Interviewer: The target is a bacterial XRE family transcriptional regulator: MGNKYTVPLNVGAIRESCFRPADKWTPPTGDELRYLLENVLNLSQEGLARHVGVNGRTVRRWVNGESDIAYSVWCILCIDAGLPPIWK

The starting design is a 65-residue minibinder: MSPKEAIKIAEKLKKEGKKPSKDGPPIIWSESQGLAAKQLAKMDLTDSETYNILITLAKTMLALQ

Here is the predicted structure of the unmutated complex.
Amino acid sequence: MGNKYTVPLNVGAIRESCFRPADKWTPPTGDELRYLLENVLNLSQEGLARHVGVNGRTVRRWVNGESDIAYSVWCILCIDAGLPPIWK
Amino acid sequence: MSPKEAIKIAEKLKKEGKKPSKDGPPIIWSESQGLAAKQLAKMDLTDSETYNILITLAKTMLALQ
């Protein structure tokens, strides 16, 4: 039996440096964020906006690569994806 | 500070209309989360959005326990 956490993060879709404590962190690209949302979490952009309480335009800017996603939001998503806290 | 305490403090500060400090609110679980809070303070986010993110993170961590 699989669960949503069995979609492999290790296929190179998201760089390893995206899963690091804040002082060593590489912000994910819009494509990397989209991959996590769509293939791992099955979470829409509007769903993310509601989940963390930001305006939908803010999420769209992150996904489009117009600005970097907040590290704290990325941490939330990584926990939701079944990873241990990346800030450790 | 516990995630429950962090939620309570962040919700109170948000309700009071307090601007998030550029050093971050005192809901820090690690050096890395202190840096993350400073990054949030510099982003193009409303004060409410900043608190919402911090509250959601704390709730997410509480659910891990």
């Amino acid at each position: 039996m699989g669960n949503k956490y069995t979609v492999p993060l290790n296929v190179g879709a998201i760089r390893e440096s995206c899963f690091r404590p804040a002082d060593k962190w590489t912000p994910p690209t819009g494509d990397e964020l989209r991959y996590l949302l769509e293939n791992v979490l099955n979470l829409s952009q509007e769903g993310l906006a509601r989940h963390v309480g930001v305006n939908g335009r803010t999420v769209r800017r992150w996904v489009n690569g117009e600005s970097d996603i907040a590290y704290s939001v990325w941490c939330i998503l990584c926990i939701d994806a079944g990873l241990p806290p990346i800030w450790k | 500070m516990s995630p429950k305490e962090a939620i309570k403090i962040a919700e109170k500060l948000k309700k009071e209309g307090k601007k998030p400090s550029k050093d971050g609110p005192p809901i820090i679980w690690s050096e890395s989360q202190g840096l993350a809070a400073k990054q949030l303070a510099k982003m193009d986010l409303t004060d409410s959005e900043t608190y919402n993110i911090l509250i959601t993170l704390a709730k997410t961590m509480l659910a891990l326990q």

How does it sit?

Designer: Mainly along its fourth helix, where Glu49, Ile53, Thr56, Leu57 and Thr60 cover a target surface including Val54, Val73, Ile76 and Ile79. Binder residues 32 to 39 form another patch near the target's Tyr71 and Trp87. All structures and binding outcomes here are computed, not measured.

Interviewer: Should the binder substitutions aspartate 44 to leucine, isoleucine 53 to valine and threonine 60 to serine go into affinity maturation?

Designer: No; they sharply undermine predicted binding, leaving no reliable pose. Binder Ile53 and Thr60 originally rest on the target's Val73 and Ile79 respectively, while Asp44 grazes target Arg61. Smaller side chains may loosen the packing, but this trial cannot separate the three.

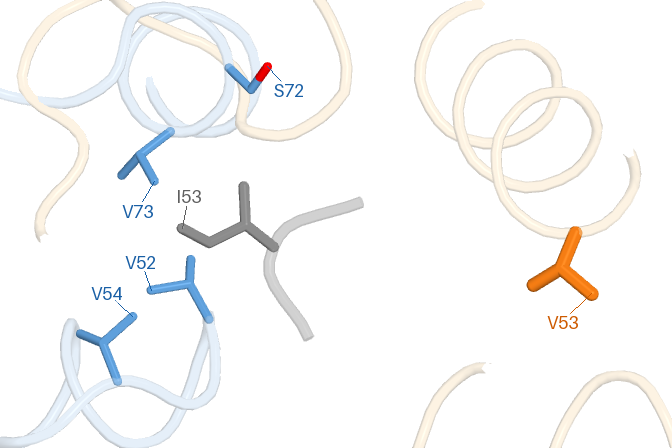
Isoleucine 53 to valine, overlaid on the earlier pose, with the old side chain gray, the new orange, and target residues including Val54 and Val73 blue. These views use one predicted model apiece and draw its polar contacts as dashes; a bond that most other predictions lack is treated as absent in the text.

Interviewer: How would you classify threonine 56 to glutamine?

Designer: Predicted binding is essentially unchanged. Glutamine loses threonine's hydrogen bond to the backbone of target His51 but still lies against His51, Val52 and Ile76, suggesting that bond is dispensable. The starting design remains the template, the best so far.

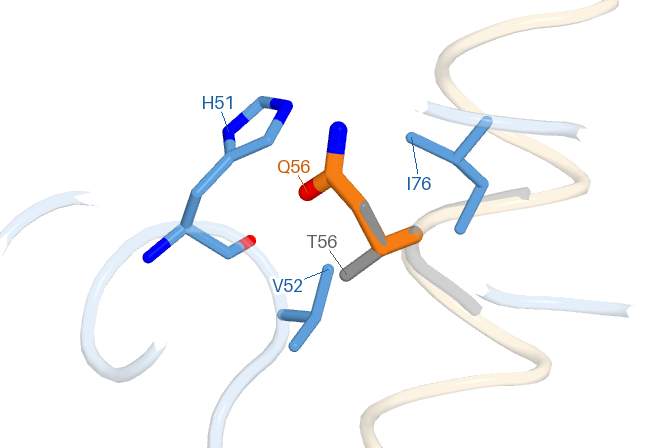
Threonine 56 to glutamine beside target His51, Val52 and Ile76.

Interviewer: Does alanine 36 to glycine favour binding or disfavour it?

Designer: Favours it, in the prediction, and this becomes the template. This loop position gives up packing against target Tyr71, and binder Ser32 loses its contacts, but neighbouring Leu35 leaves the target's Asp23 for Tyr71, Ser72 and Cys75. Glycine's flexibility may let the leucine settle there.

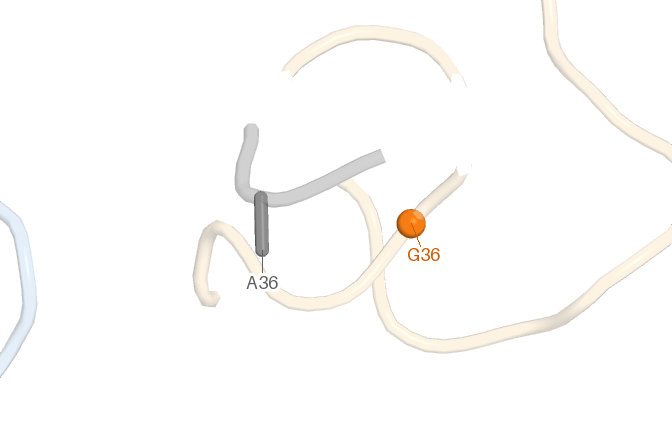
Alanine 36 to glycine, with the old binder overlaid on the new pose and no target residue close by.

Interviewer: Suppose I introduce threonine 56 to glutamine on this template. What happens?

Designer: Modelled binding stays put, and so does the template. Again the hydrogen bond to target His51 goes while the packing survives.

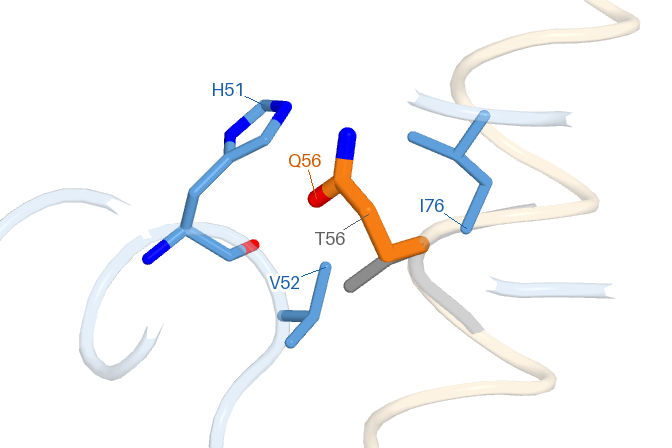
Threonine 56 to glutamine against target His51, Val52 and Ile76.

Interviewer: Should serine 32 to lysine, lysine 38 to glutamate and threonine 56 to glutamine go forward together?

Designer: Optional; predicted binding seems unaffected, and they are not kept. Binder positions 32 and 38 have no lasting target contact before or after, and glutamine covers the same patch as threonine.

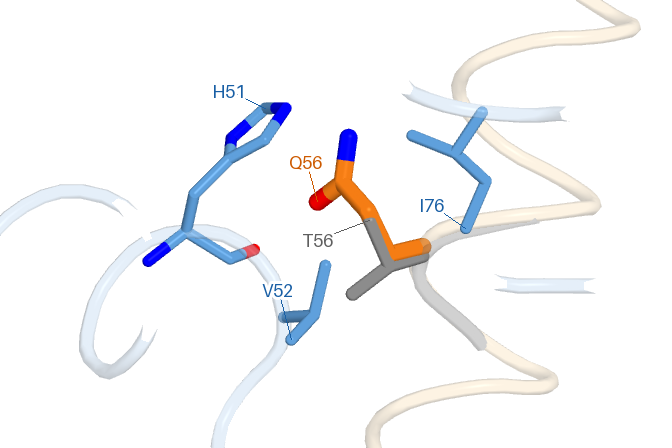
Threonine 56 to glutamine with target His51, Val52 and Ile76.

Interviewer: Classify glutamine 33 to methionine, leucine 35 to glutamate and leucine 40 to phenylalanine.

Designer: Computed binding is greatly decreased. Methionine extends glutamine's contact with target Trp87 to Tyr71 and Cys75, and phenylalanine leans on target Ser72. Glutamate, however, abandons leucine's whole patch and only brushes target Ala22. A charge probably suits that largely nonpolar site poorly, though it isn't tested alone.

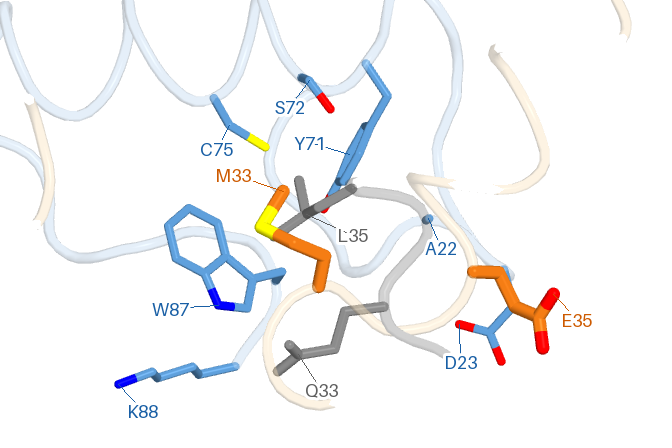
Glutamine 33 to methionine and leucine 35 to glutamate near target Ala22, Tyr71, Cys75 and Trp87.

Interviewer: Do isoleucine 53 to valine, methionine 61 to lysine and alanine 63 to leucine favour binding or disfavour it?

Designer: Neither, the prediction suggests, so the template stands. Valine keeps target Val73 but loses Val54. Lysine only skims target Trp87, where methionine rested, while binder Leu64 gains that contact, perhaps compensating. Position 63 stays out of contact.

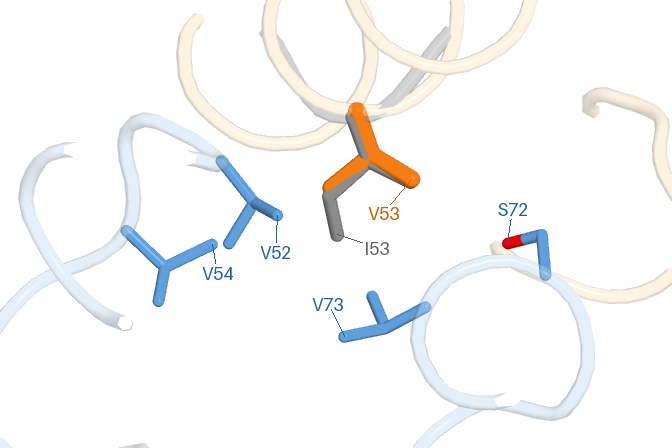
Isoleucine 53 to valine near target Val54 and Val73.

Interviewer: What happens if I change lysine 22 to glutamate?

Designer: Predicted binding holds level. Neither side chain engages the target from this loop, which may be why reversing the charge matters little. It isn't kept.

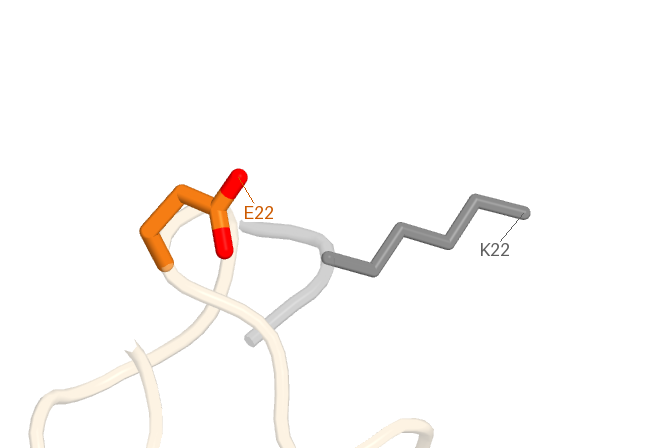
Lysine 22 to glutamate, with the old binder overlaid on the new pose and no target residue nearby.

Interviewer: Does isoleucine 53 to serine belong in affinity maturation?

Designer: No; it is predicted to undermine binding severely. Isoleucine sits against target Val54 and Val73, whereas the serine variant finds no convincing placement. Since valine is tolerated in one combination, the site seems to need a hydrophobic side chain, and serine is small and polar.

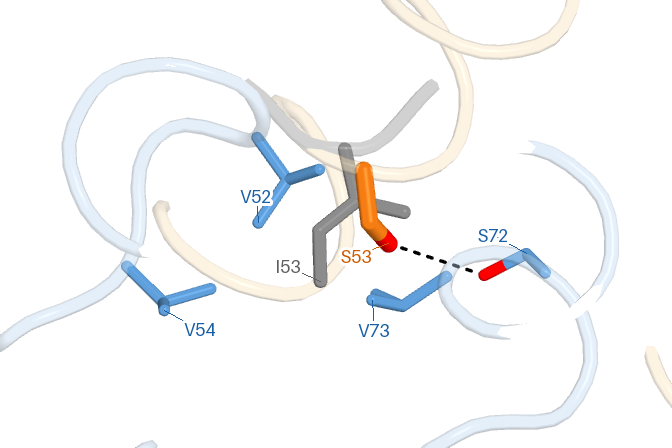
Isoleucine 53 to serine near target Val52, Val54, Ser72 and Val73.

Interviewer: How do you classify proline 26 to valine, serine 32 to lysine and threonine 56 to glutamine?

Designer: Predicted binding is increased, and all three enter the template. Positions 26 and 32 still make no stable contact, and glutamine packs as before. Elsewhere, binder Leu35 trades packing on target Tyr71 and Ser72 for a backbone hydrogen bond to Ser72, and binder Gln39 bonds to target Tyr71's backbone. Replacing proline might ease the second helix, but no trial isolates it.

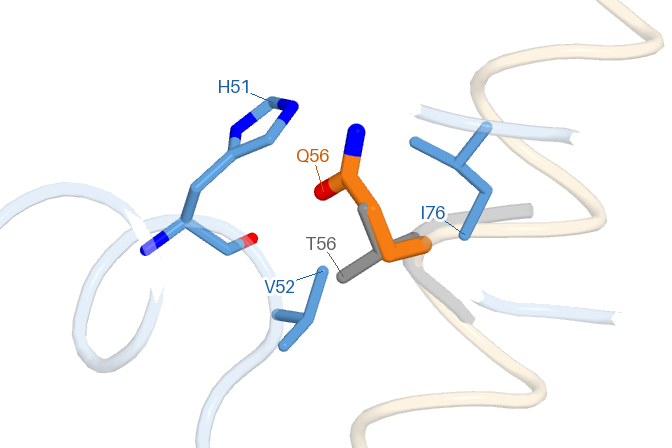
Threonine 56 to glutamine alongside target His51, Val52 and Ile76.

Interviewer: Do leucine 35 to lysine, glutamine 39 to tyrosine and leucine 57 to lysine favour binding or disfavour it?

Designer: They strongly disfavour it in the model, with no dependable pose. In the template, Leu35 covers target Cys75 and Trp87, Leu57 meets target Ser72 and Ile76, and Gln39 supplies its hydrogen bond. Burying two charges is plausibly costly, though the bulky tyrosine may contribute.

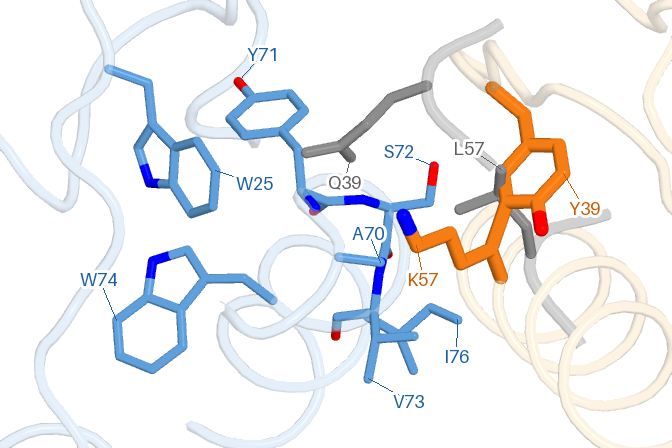
Glutamine 39 to tyrosine and leucine 57 to lysine, overlaid on the earlier pose near target Tyr71, Ser72 and Ile76.

Interviewer: Say I introduce glutamine 33 to methionine, leucine 35 to arginine and leucine 45 to glutamate. What follows?

Designer: Expected binding falls steeply. Methionine and glutamate turn glancing contacts into packing on target Trp87 and Thr58 respectively. Arginine leaves the target's Cys75 and Trp87 to bond with its Ala22 backbone. Losing leucine is again a suspect, though never separated from accompanying substitutions.

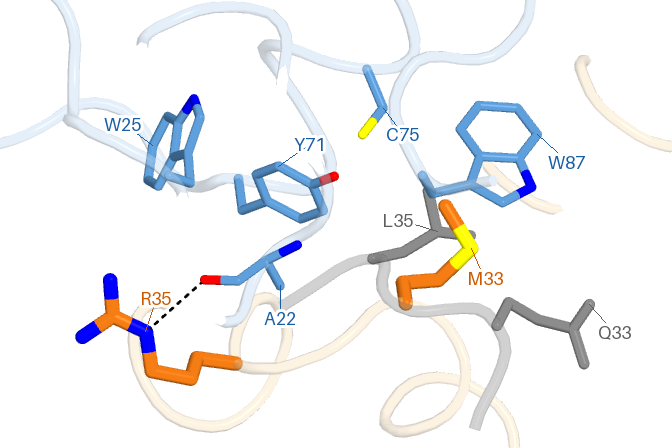
Leucine 35 to arginine and glutamine 33 to methionine near target Ala22, Cys75 and Trp87, with the old binder overlaid on the new pose.

Interviewer: Should glutamate 49 to arginine go forward?

Designer: No; predicted binding is far weaker, and no trustworthy pose emerges. Glutamate lies against target Val54 and hydrogen-bonds to Thr58 and the Asn55 backbone. Arginine is longer, positive and a hydrogen-bond donor, so it probably cannot replace that acceptor.

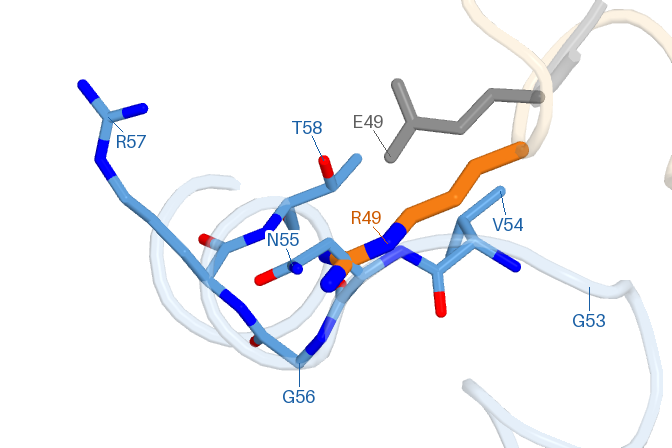
Glutamate 49 to arginine, overlaid on the earlier pose near target Val54, Asn55, Arg57 and Thr58.

Interviewer: Classify lysine 42 to glutamate.

Designer: Unchanged, by prediction, and not adopted. Neither residue holds a target contact from this spot on the third helix, so its charge appears unimportant.

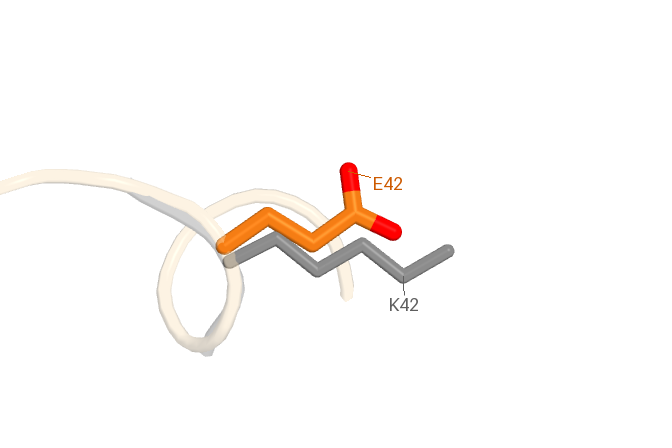
Lysine 42 to glutamate, with no target residue close enough to draw.

Interviewer: Does aspartate 23 to serine help binding or hinder it?

Designer: Neither, as modelled. This binder loop position has no regular partner on the target with or without its charge. The template stays.

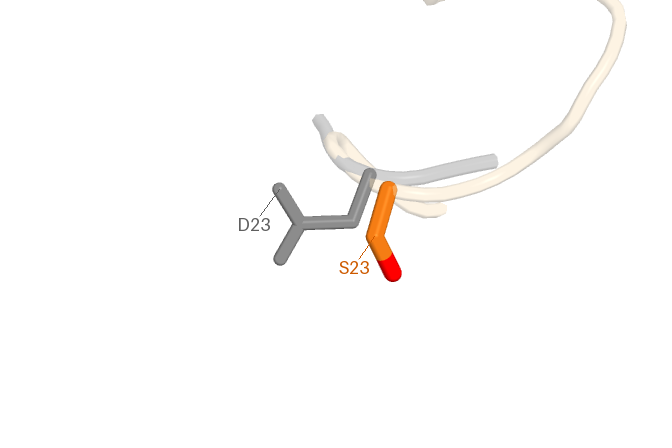
Aspartate 23 to serine, with no target residue nearby.

Interviewer: What happens with glycine 36 to tryptophan, glutamate 49 to histidine and leucine 57 to methionine?

Designer: Computed binding drops heavily, and the placement becomes uncertain. Tryptophan may crowd the loop where glycine just grazes target Tyr71 and Ser72. Histidine may break glutamate's hydrogen bonds, and methionine may fit target Ile76 differently from leucine. Any could contribute.

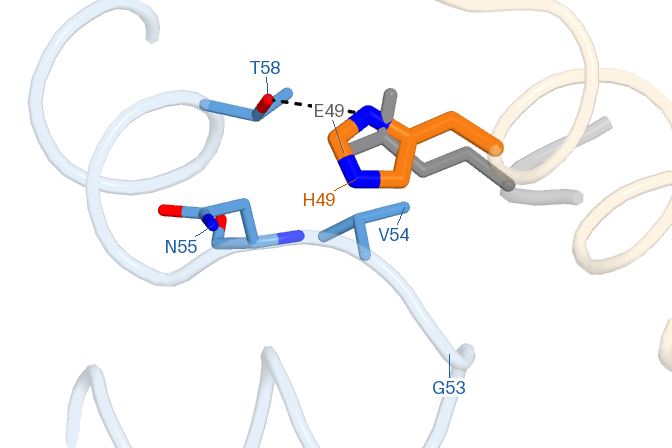
Glutamate 49 to histidine near target Val54, Asn55 and Thr58.

Interviewer: Should lysine 38 to glutamate, alone, go into affinity maturation?

Designer: Optional; predicted binding barely moves, and it is left out. Neither side chain settles on the target. Binder Gly36 gains a backbone hydrogen bond to target Ser72, while binder Gln56 loses target Val52.

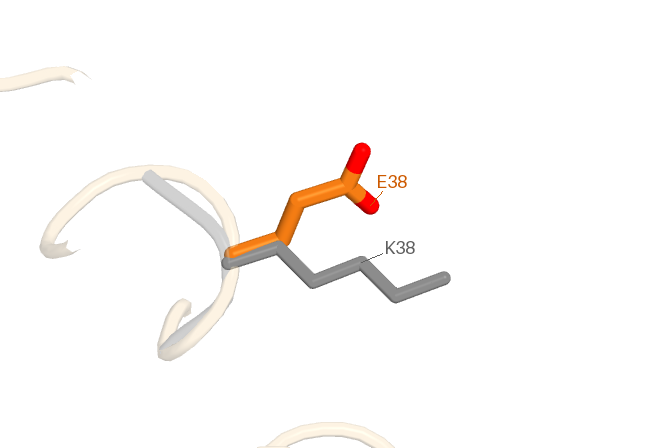
Lysine 38 to glutamate, with no target residue in range.

Interviewer: Classify glycine 24 to aspartate, serine 30 to phenylalanine and alanine 41 to isoleucine.

Designer: Modelled binding is increased, and all three join the template. None holds a target contact before or after, and binder Leu40, Gln56 and Leu57 each lose some packing, so the contacts don't explain the gain.

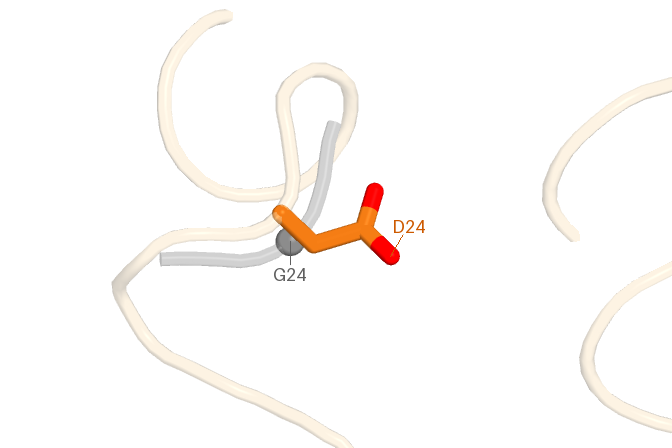
Glycine 24 to aspartate, with no target residue close by.

Interviewer: Does glutamine 39 to leucine favour binding or disfavour it?

Designer: Neither, by prediction, so glutamine stays. Leucine cannot make its hydrogen bond to target Tyr71's backbone, while binder Leu57 regains target Ser72. That bond seems expendable.

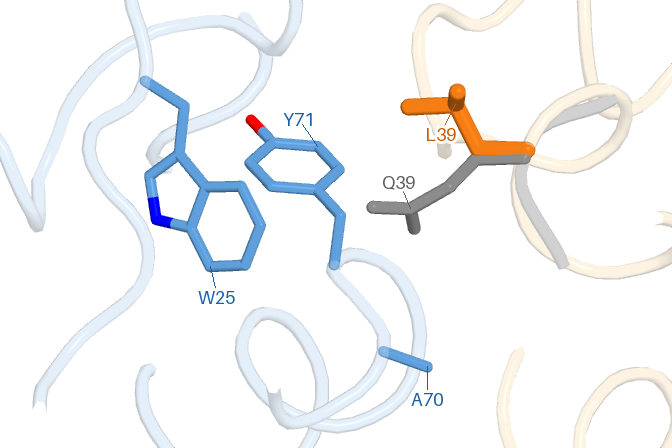
Glutamine 39 to leucine near target Trp25, Ala70 and Tyr71.

Interviewer: Which design is best overall?

Designer: This one, predicted to bind far better than the start: MSPKEAIKIAEKLKKEGKKPSKDDPVIIWFEKQGLGAKQLIKMDLTDSETYNILIQLAKTMLALQ

It carries glycine 24 to aspartate, proline 26 to valine, serine 30 to phenylalanine, serine 32 to lysine, alanine 36 to glycine, alanine 41 to isoleucine and threonine 56 to glutamine. Its interface is modelled with confidence.

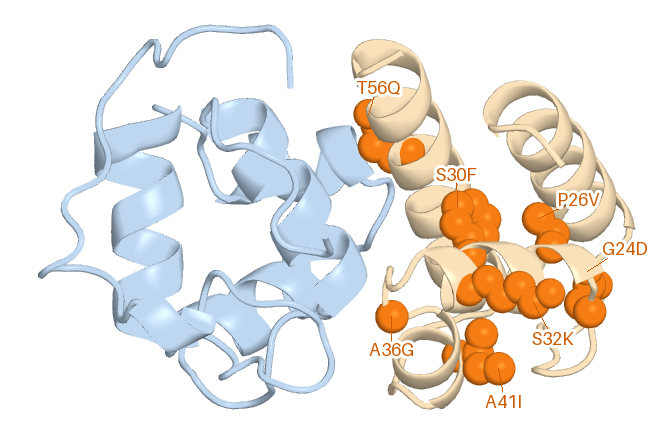
The final complex, with the target pale blue, the binder pale orange and side chains differing from the start as orange spheres.

Interviewer: So what does this target want from a binder?

Designer: The predictions favour a largely hydrophobic helix face: binder Ile53 on target Val54 and Val73, Leu57 on target Ile76, and Thr60 and Leu64 on target Ile79. Beside it, they favour Glu49 hydrogen-bonding to target Asn55 and Thr58, and Leu35 on target Cys75 and Trp87, followed by a flexible glycine. Binder Met43 and Asn52 also make contacts but are untested.

Position 56 accepts threonine or glutamine, position 39 glutamine or leucine, and charge changes at 22, 23, 38 and 42 matter little. The predictions argue against serine at 53 and arginine at 49 and, from combined substitutions only, against charges at 35 or 57 and bulk at 36.